The target was a cation transporter from Mitsuokella multacida, possibly just one domain of it: MRALFASGKVPELPAAAGAREEVLPSGAEVETIPVPEPHAERKPAPAAETLPQRSYRIEVDCANCANLMEQAANKVDGVKHAAINFMMQEMKVEFERDADQQSVMERVREACKKIEDDCEIYI

The starting binder was a nanobody (VHH) of 119 residues: QVQLVESGGGLVQAGGSLRLSCTASGRTSDILLMAWFRQAPGKEREFLATVFLKRGSTYYMDSVKGRFTISRDKGKNTVYLQMDSLKPEDTAVYYCTARERRGPYGFYWGQGTQVTVSS

This is the structural model for those sequences.
């Protein structure tokens, strides 16, 4: 996610085009583009936007270790919220708006490996 | 590649028991875990229990803990789901799954076996 932040604060988003960045297949982003409302629009809740969110496959065979990994992931800069679904062996990560998702996940993986070196996160 | 074949489904009276089995074949040395899911008509698929093949650790959803037991045989190629104290709400297609240790190739799914619990 380089374009928007190559040089500090940048309002690069033309009204419609910015909403098109939702397509990143690996660790798919979950984002809904709101349809412009042609009639009565209550002027908007300030939090109309959905933060970028992706799911990652993981390996961890200890529920306590998974809990610790989740806590560690939540402390990594660029992670707004992380949750591990132990039963599905998945980690869902909600990123801060401007985060470099690949770099953040590399640090998340490193932090998790310090807790359980046999674990894996497939980025 | 891993192929999964479930068996043991059928019709049972409420309060009864069934034992499902799932046999894995193919490249079973790469399997991280095997698990059971179910899907009742009109509902989303629900995770039930898993066993991790390296250490044999198990994990259960609270909704079935105490009634269902996942286990494996000594060859580790067959996994069982012992279901006791069955209720009509347990009526569903039960699926065996397996997850590989590596990456994006994900879960393998069996064809499913029907369990019907009559009142």
């Amino acid at each position: 996610m380089r374009a928007l932040f190559a040089s500090g604060k940048v309002p690069e988003l033309p009204a419609a085009a910015g909403a098109r960045e939702e397509v990143l297949p690996s660790g798919a982003e979950v984002e809904t583009i709101p349809v412009p409302e042609p009639h009565a629009e209550r002027k908007p809740a300030p939090a109309a936007e959905t933060l970028p969110q992706r799911s990652y496959r993981i390996e961890v065979d200890c529920a306590n270790c998974a809990n610790l990994m989740e806590q560690a992931a939540n402390k990594v800069d660029g992670v707004k919220h992380a949750a591990i679904n132990f039963m599905m062996q998945e980690m869902k990560v909600e990123f801060e708006r401007d985060a470099d998702q690949q770099s953040v996940m590399e640090r998340v993986r490193e932090a998790c490996k310090k807790i359980e070196d046999d674990c894996e996160i497939y980025i | 590649q891993v192929q999964l074949v479930e068996s043991g489904g059928g019709l049972v009276q409420a309060g009864g028991s069934l034992r499902l089995s799932c046999t894995a074949s193919g490249r079973t040395s790469d399997i991280l875990l095997m698990a059971w899911f179910r899907q009742a008509p009109g509902k989303e698929r629900e995770f039930l229990a898993t066993v991790f093949l390296k250490r044999g650790s198990t994990y259960y959803m609270d909704s079935v803990k105490g009634r269902f037991t996942i286990s494996r045989d000594k060859g580790k190629n067959t996994v069982y789901l012992q279901m006791d104290s069955l209720k009509p709400e347990d009526t569903a297609v039960y699926y065996c799954t397996a997850r590989e240790r590596r990456g994006p190739y994900g879960f393998y799914w069996g064809q499913g076996t029907q369990v019907t619990v009559s009142s």

The site on the target included strand residues R57, E59, Q89 and Y122, helix residues A63, F86, M87 and M88, and loop residues such as D61, E116 and D118. Numbering runs sequentially along each chain, not by an antibody scheme. All structures and binding outcomes here were computed, and none was measured.

Each mutant was built on, and compared with, the best design so far, called the baseline. The first baseline was the starting nanobody, which could not be placed reliably on the target.

## Mutant 1: Y59S + R99Q

Y59S in CDR2 and R99Q in CDR3 together reduced predicted binding. The pair removed an aromatic ring and a positive charge, but with no reliable placement before or after, contacts could not explain the loss or assign it to either mutation.

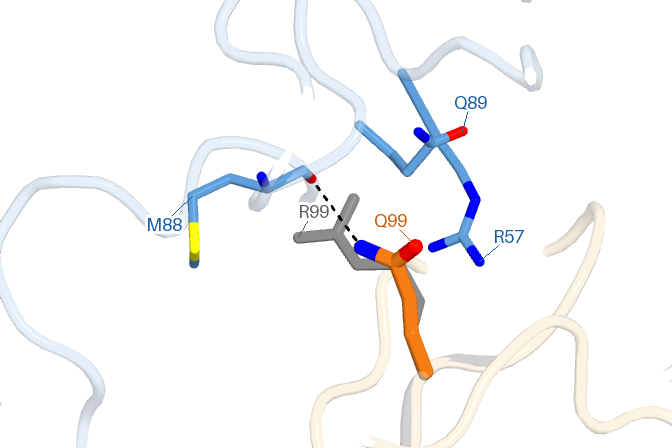
R99Q near target R57, M88 and Q89, with the old binder laid onto the new pose; in the close-ups the old side chain is gray, the new one orange and target residues blue. Dashes in these pictures mark polar contacts in a single prediction; the text goes by what most predictions agree on, which may be fewer bonds.

## Mutant 2: G106I

G106I in CDR3 was predicted to be deleterious. A branched side chain in place of glycine may have restricted the loop's shape, although the binding mode remained too uncertain to tell.

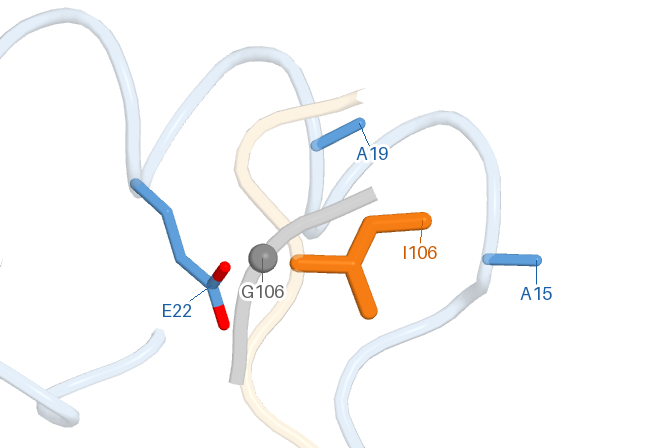
G106I near target A15, A19 and E22, with the old binder overlaid on the new pose.

## Mutant 3: R101Y

With R101Y in CDR3, predicted binding was unchanged. The arginine had no dependable placement, and the tyrosine only grazed target R57 and E59, apparently too lightly to matter. The mutation was not kept.

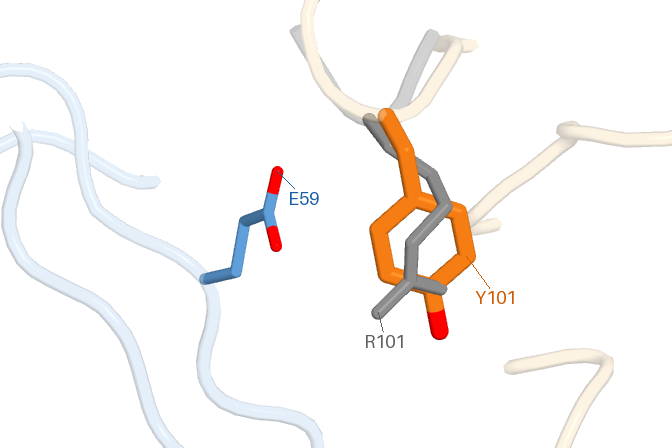
R101Y near target E59, with the old binder overlaid on the new pose.

## Mutant 4: F52L

F52L in CDR2 was predicted to be neutral and was set aside. The position stayed hydrophobic while losing its ring, but neither version docked convincingly, so little could be learned about its preferences.

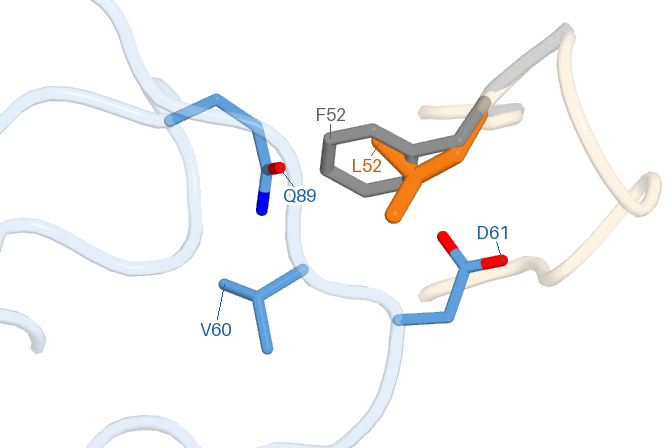
F52L near target V60, D61 and Q89, with the old binder overlaid on the new pose.

## Mutant 5: R55I

Predicted affinity stayed about the same with R55I in CDR2. The binder still had no well-defined position, so no contacts showed what trading a charge for a hydrophobic group had done. Arginine was retained.

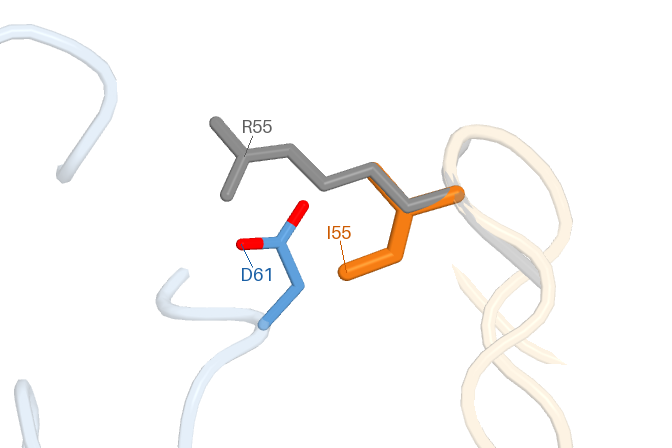
R55I near target D61, with the old binder overlaid on the new pose.

## Mutant 6: E100L

E100L in CDR3 improved predicted binding and became the baseline. The glutamate had lacked a reliable placement, whereas the leucine lightly brushed target E59. So small a contact hardly explained the gain; removing a negative charge near an acidic part of the target may have mattered more.

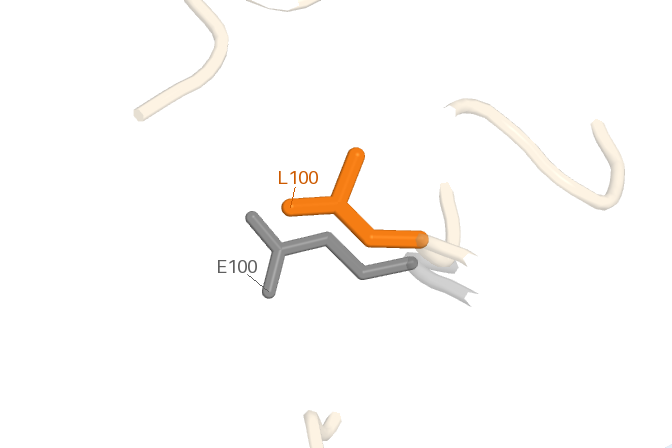
E100L, with the old binder overlaid on the new pose and no target residue close enough to be drawn.

## Mutant 7: P104Q

The modelled interaction got weaker with P104Q in CDR3. The proline had rested against target Y122 and hydrogen-bonded through its backbone to target R57. Glutamine kept that bond but lost the Y122 contact as the binder moved. Proline's compact, rigid ring probably suited this spot better than a flexible polar chain.

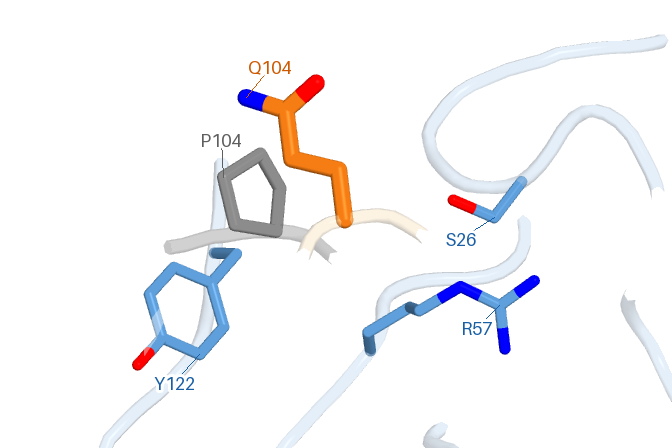
P104Q with target S26, R57 and Y122.

## Mutant 8: G103S

G103S in CDR3 gave higher predicted affinity and joined E100L in the baseline. The glycine backbone had hydrogen-bonded to target Y122, and the serine backbone reached target E59 as well. Since these were main-chain bonds, serine may have helped by shaping the loop.

The gain came despite losses as the binder repositioned: the salt bridges from binder K54 to target D118 and binder R55 to target E116, and a hydrogen bond from binder R99 to the backbone of target Q89.

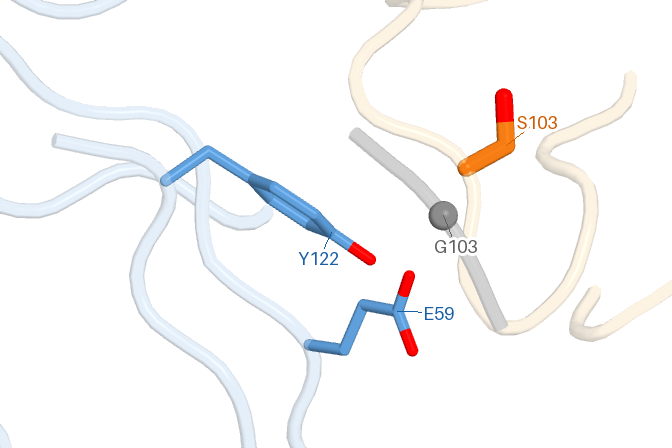
G103S near target E59 and Y122, with the old binder overlaid on the new pose.

## Mutant 9: F107Y

F107Y in CDR3 sharply reduced predicted binding. The phenylalanine had lain against target M88 while its backbone hydrogen-bonded to target E22. Tyrosine kept the M88 contact and bonded to the backbone of target M87, but the binder shifted and the E22 bonds disappeared, although binder R99 now touched target R57. Accommodating the hydroxyl may have pulled the loop out of a better arrangement.

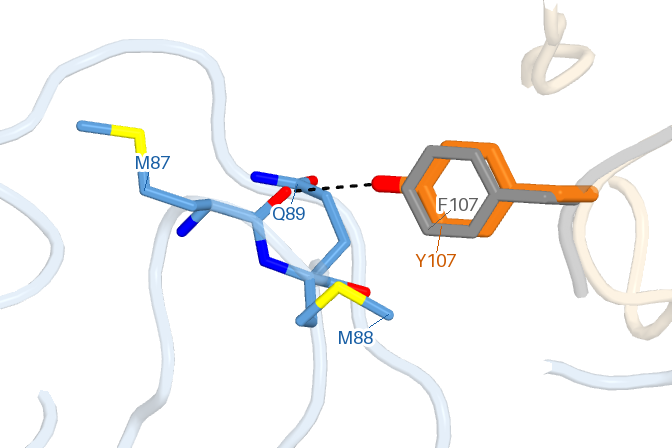
F107Y near target M87, M88 and Q89, with the old binder overlaid on the new pose.

## Mutant 10: P104F + Y108R

The CDR3 pair P104F + Y108R was predicted to be deleterious. Phenylalanine preserved the proline's contact with target Y122 but not its backbone bond to target R57. Binder Y108 had leaned on target E21, while the arginine found no lasting partner. Binder S103 also lost its bonds to target E59 and Y122, and new contacts from binder R99 to target R57 and Q89 evidently did not compensate. Either mutation could have been responsible.

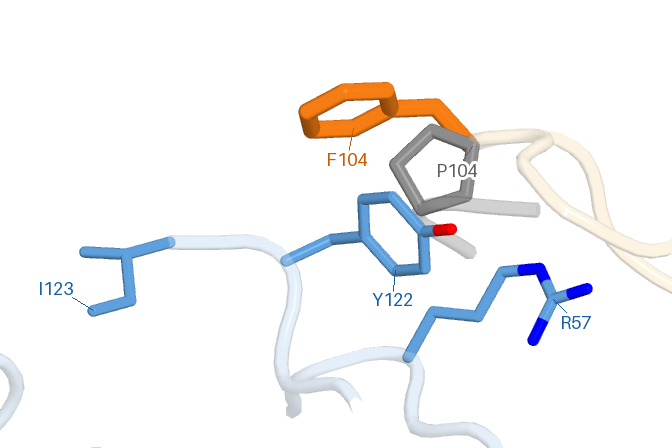
P104F with target R57, Y122 and I123.

## Mutant 11: L32Y

L32Y in CDR1 strengthened the modelled interaction and was carried forward. Leucine had sat against target E59. With the binder slightly or substantially repositioned, tyrosine did the same, and also met target Q89 and hydrogen-bonded to it. A broad ring with a polar tip plausibly fitted this polar strand surface better than a purely aliphatic group.

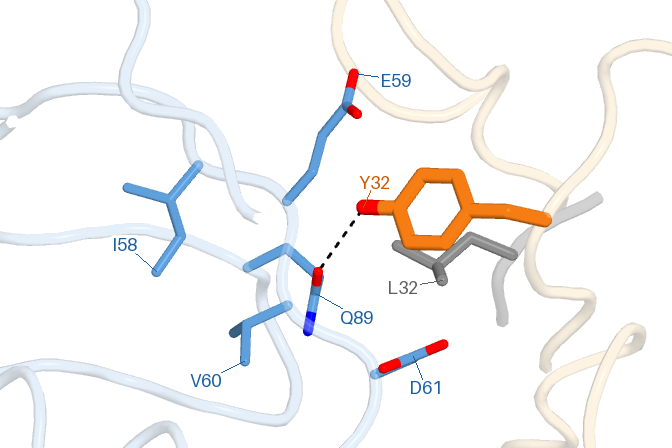
L32Y with target I58, E59, V60, D61 and Q89.

## Mutant 12: S57R + R99L

Predicted binding was improved by S57R in CDR2 with R99L in CDR3, and both entered the baseline. Binder S57 had scarcely reached target D61, whereas arginine formed a salt bridge with it and a hydrogen bond to its backbone. Binder R99 gave up a bond to the backbone of target I58, and leucine nestled against target R57 and Q89. Adding positive charge beside an aspartate and removing it near an arginine both made chemical sense, but neither was tested alone.

In the resulting pose, binder Y32 left target Q89 and bonded to the backbone of target V60 and D61. Binder K54 regained its salt bridge with target D118, while binder S103 lost its bond to target Y122.

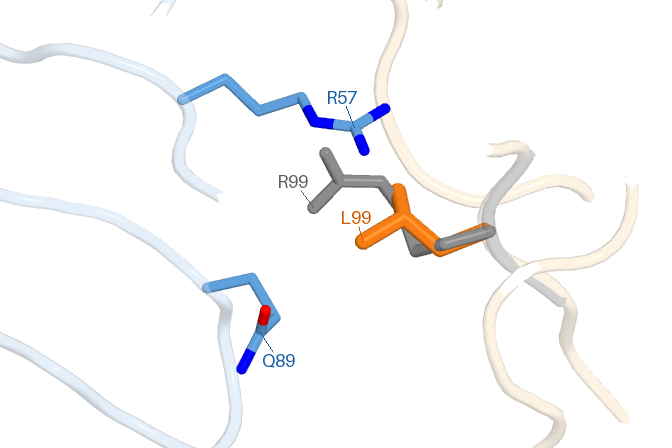
R99L near target R57 and Q89, with the old binder overlaid on the new pose.

## Mutant 13: Y59R

Y59R in CDR2 lowered predicted affinity. The tyrosine had covered target A63, F86 and M87 and hydrogen-bonded to the A63 backbone. Arginine still touched F86 and M87 but lost A63 as the binder moved, even though binder R57 gained packing against target D61. This nonpolar patch seemed to prefer an aromatic ring to a charged chain.

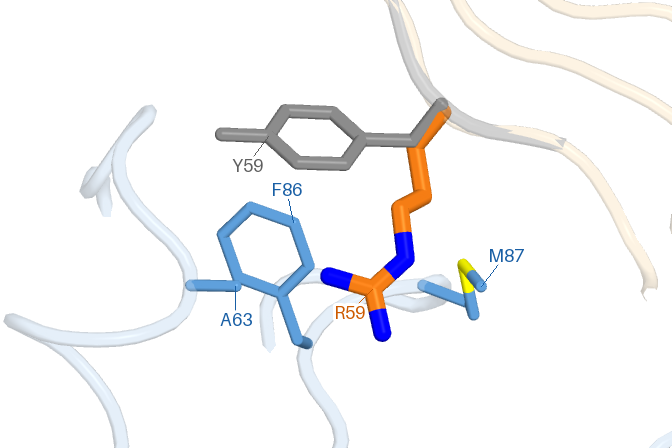
Y59R near target A63, F86 and M87, with the old binder overlaid on the new pose.

## Mutant 14: K54R

K54R in CDR2 left predicted binding unchanged and was not adopted. Although the pose moved, arginine formed the same salt bridge with target D118 as lysine had, suggesting that either positive residue could serve.

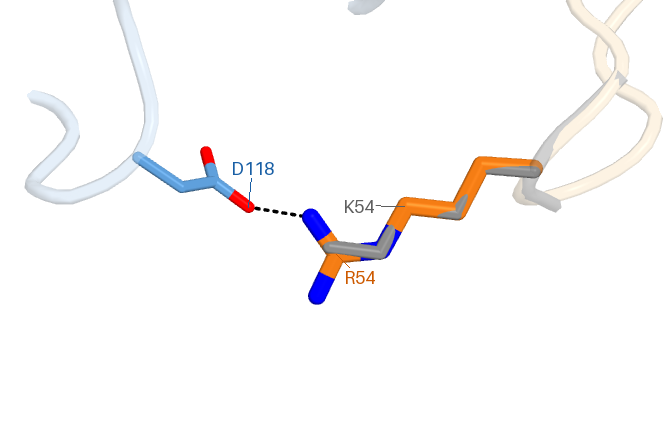
K54R near target D118, with the old binder overlaid on the new pose.

## Mutant 15: M34T + K54R

M34T in CDR1, combined with K54R, was predicted to be neutral, so the baseline stood. The salt bridge to target D118 again survived a change in pose, and neither methionine nor threonine at binder position 34 touched the target consistently. Since K54R alone had been neutral, M34T appeared to make little difference.

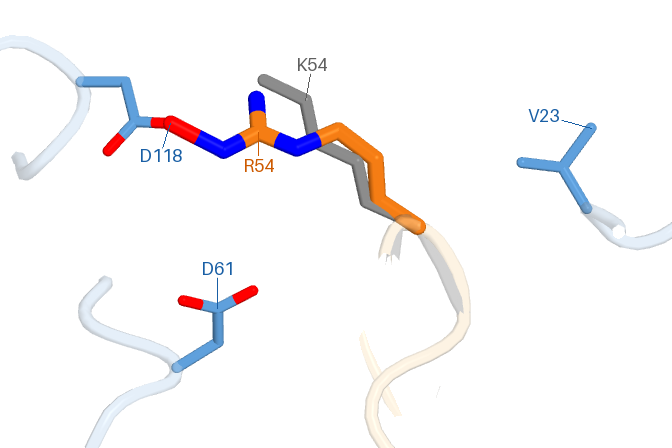
K54R near target V23, D61 and D118, with the old binder overlaid on the new pose.

## Mutant 16: F52Y

With F52Y in CDR2, the modelled interaction got weaker. Both rings lay against target D61, F86 and Q89, and tyrosine added a hydrogen bond to Q89. The binder shifted, and its Y59 also gained a bond to the backbone of target D61. These contacts did not explain the loss, though burying a hydroxyl may have cost more than the bonds returned.

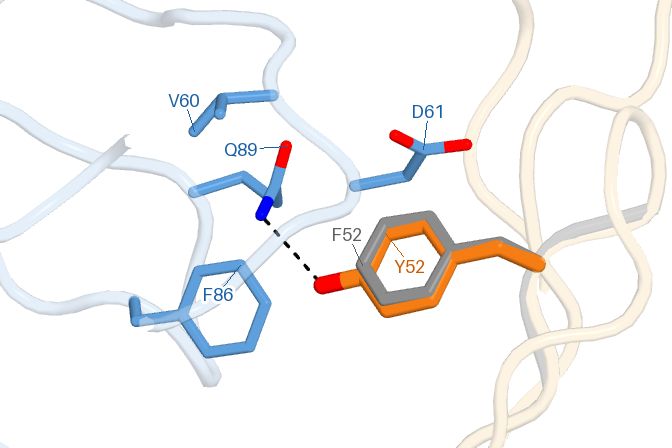
F52Y near target V60, D61, F86 and Q89, with the old binder overlaid on the new pose.

## Mutant 17: Y32D

Y32D in CDR1 reduced predicted binding. Tyrosine's packing against target E59 and its bonds to the backbone of target V60 and D61 were lost. Aspartate made a salt bridge with target R57 but also sat close to the negative charge of E59. Binder R57 and Y59 picked up contacts with target D61 as the pose changed, yet the missing ring and the repulsion apparently outweighed the gains.

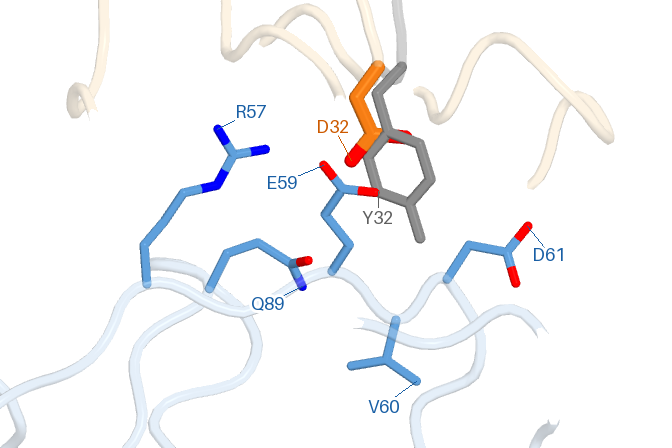
Y32D with target R57, E59, V60, D61 and Q89.

## The final design

The best design was mutant 12, carrying L32Y + S57R + R99L + E100L + G103S. Its predicted binding was far stronger than that of the start, and its interface was modelled with confidence.

Its sequence was: QVQLVESGGGLVQAGGSLRLSCTASGRTSDIYLMAWFRQAPGKEREFLATVFLKRGRTYYMDSVKGRFTISRDKGKNTVYLQMDSLKPEDTAVYYCTALLRRSPYGFYWGQGTQVTVSS

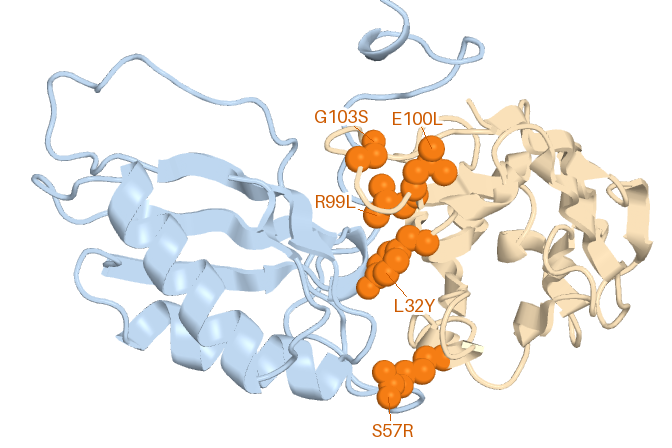
The whole final complex, with the target pale blue, the binder pale orange and the side chains that differ from the start as orange spheres.

The predictions favored positive CDR2 residues facing the target's acidic loops. Binder R55 paired with target D61, E116 and D118, binder R57 with target D61, and either lysine or arginine at binder position 54 with target D118.

They also favored aromatic rings: tyrosine at binder position 32 against target E59, tyrosine at 59 over target A63, F86 and M87, and phenylalanine at 52 and 107, against target F86 and M88 respectively. Binder L33 and framework residues F37, F47 and W109 extended the packing to target Q89, M88, M87 and P11, in that order.

In CDR3, the preferred design had leucines at 99 and 100, serine at 103, and the original P104 and G106. Much of this loop's contact came from its backbone, with binder L100, S103 and Y105 bonding to target R57, and binder R102 to target E59 and Y122.

The changes to avoid, according to the predictions, were acidic residues near target E59, arginine in place of binder Y59, replacements for binder P104 or G106, and a hydroxyl on binder F52 or especially F107, even where it offered a new hydrogen bond.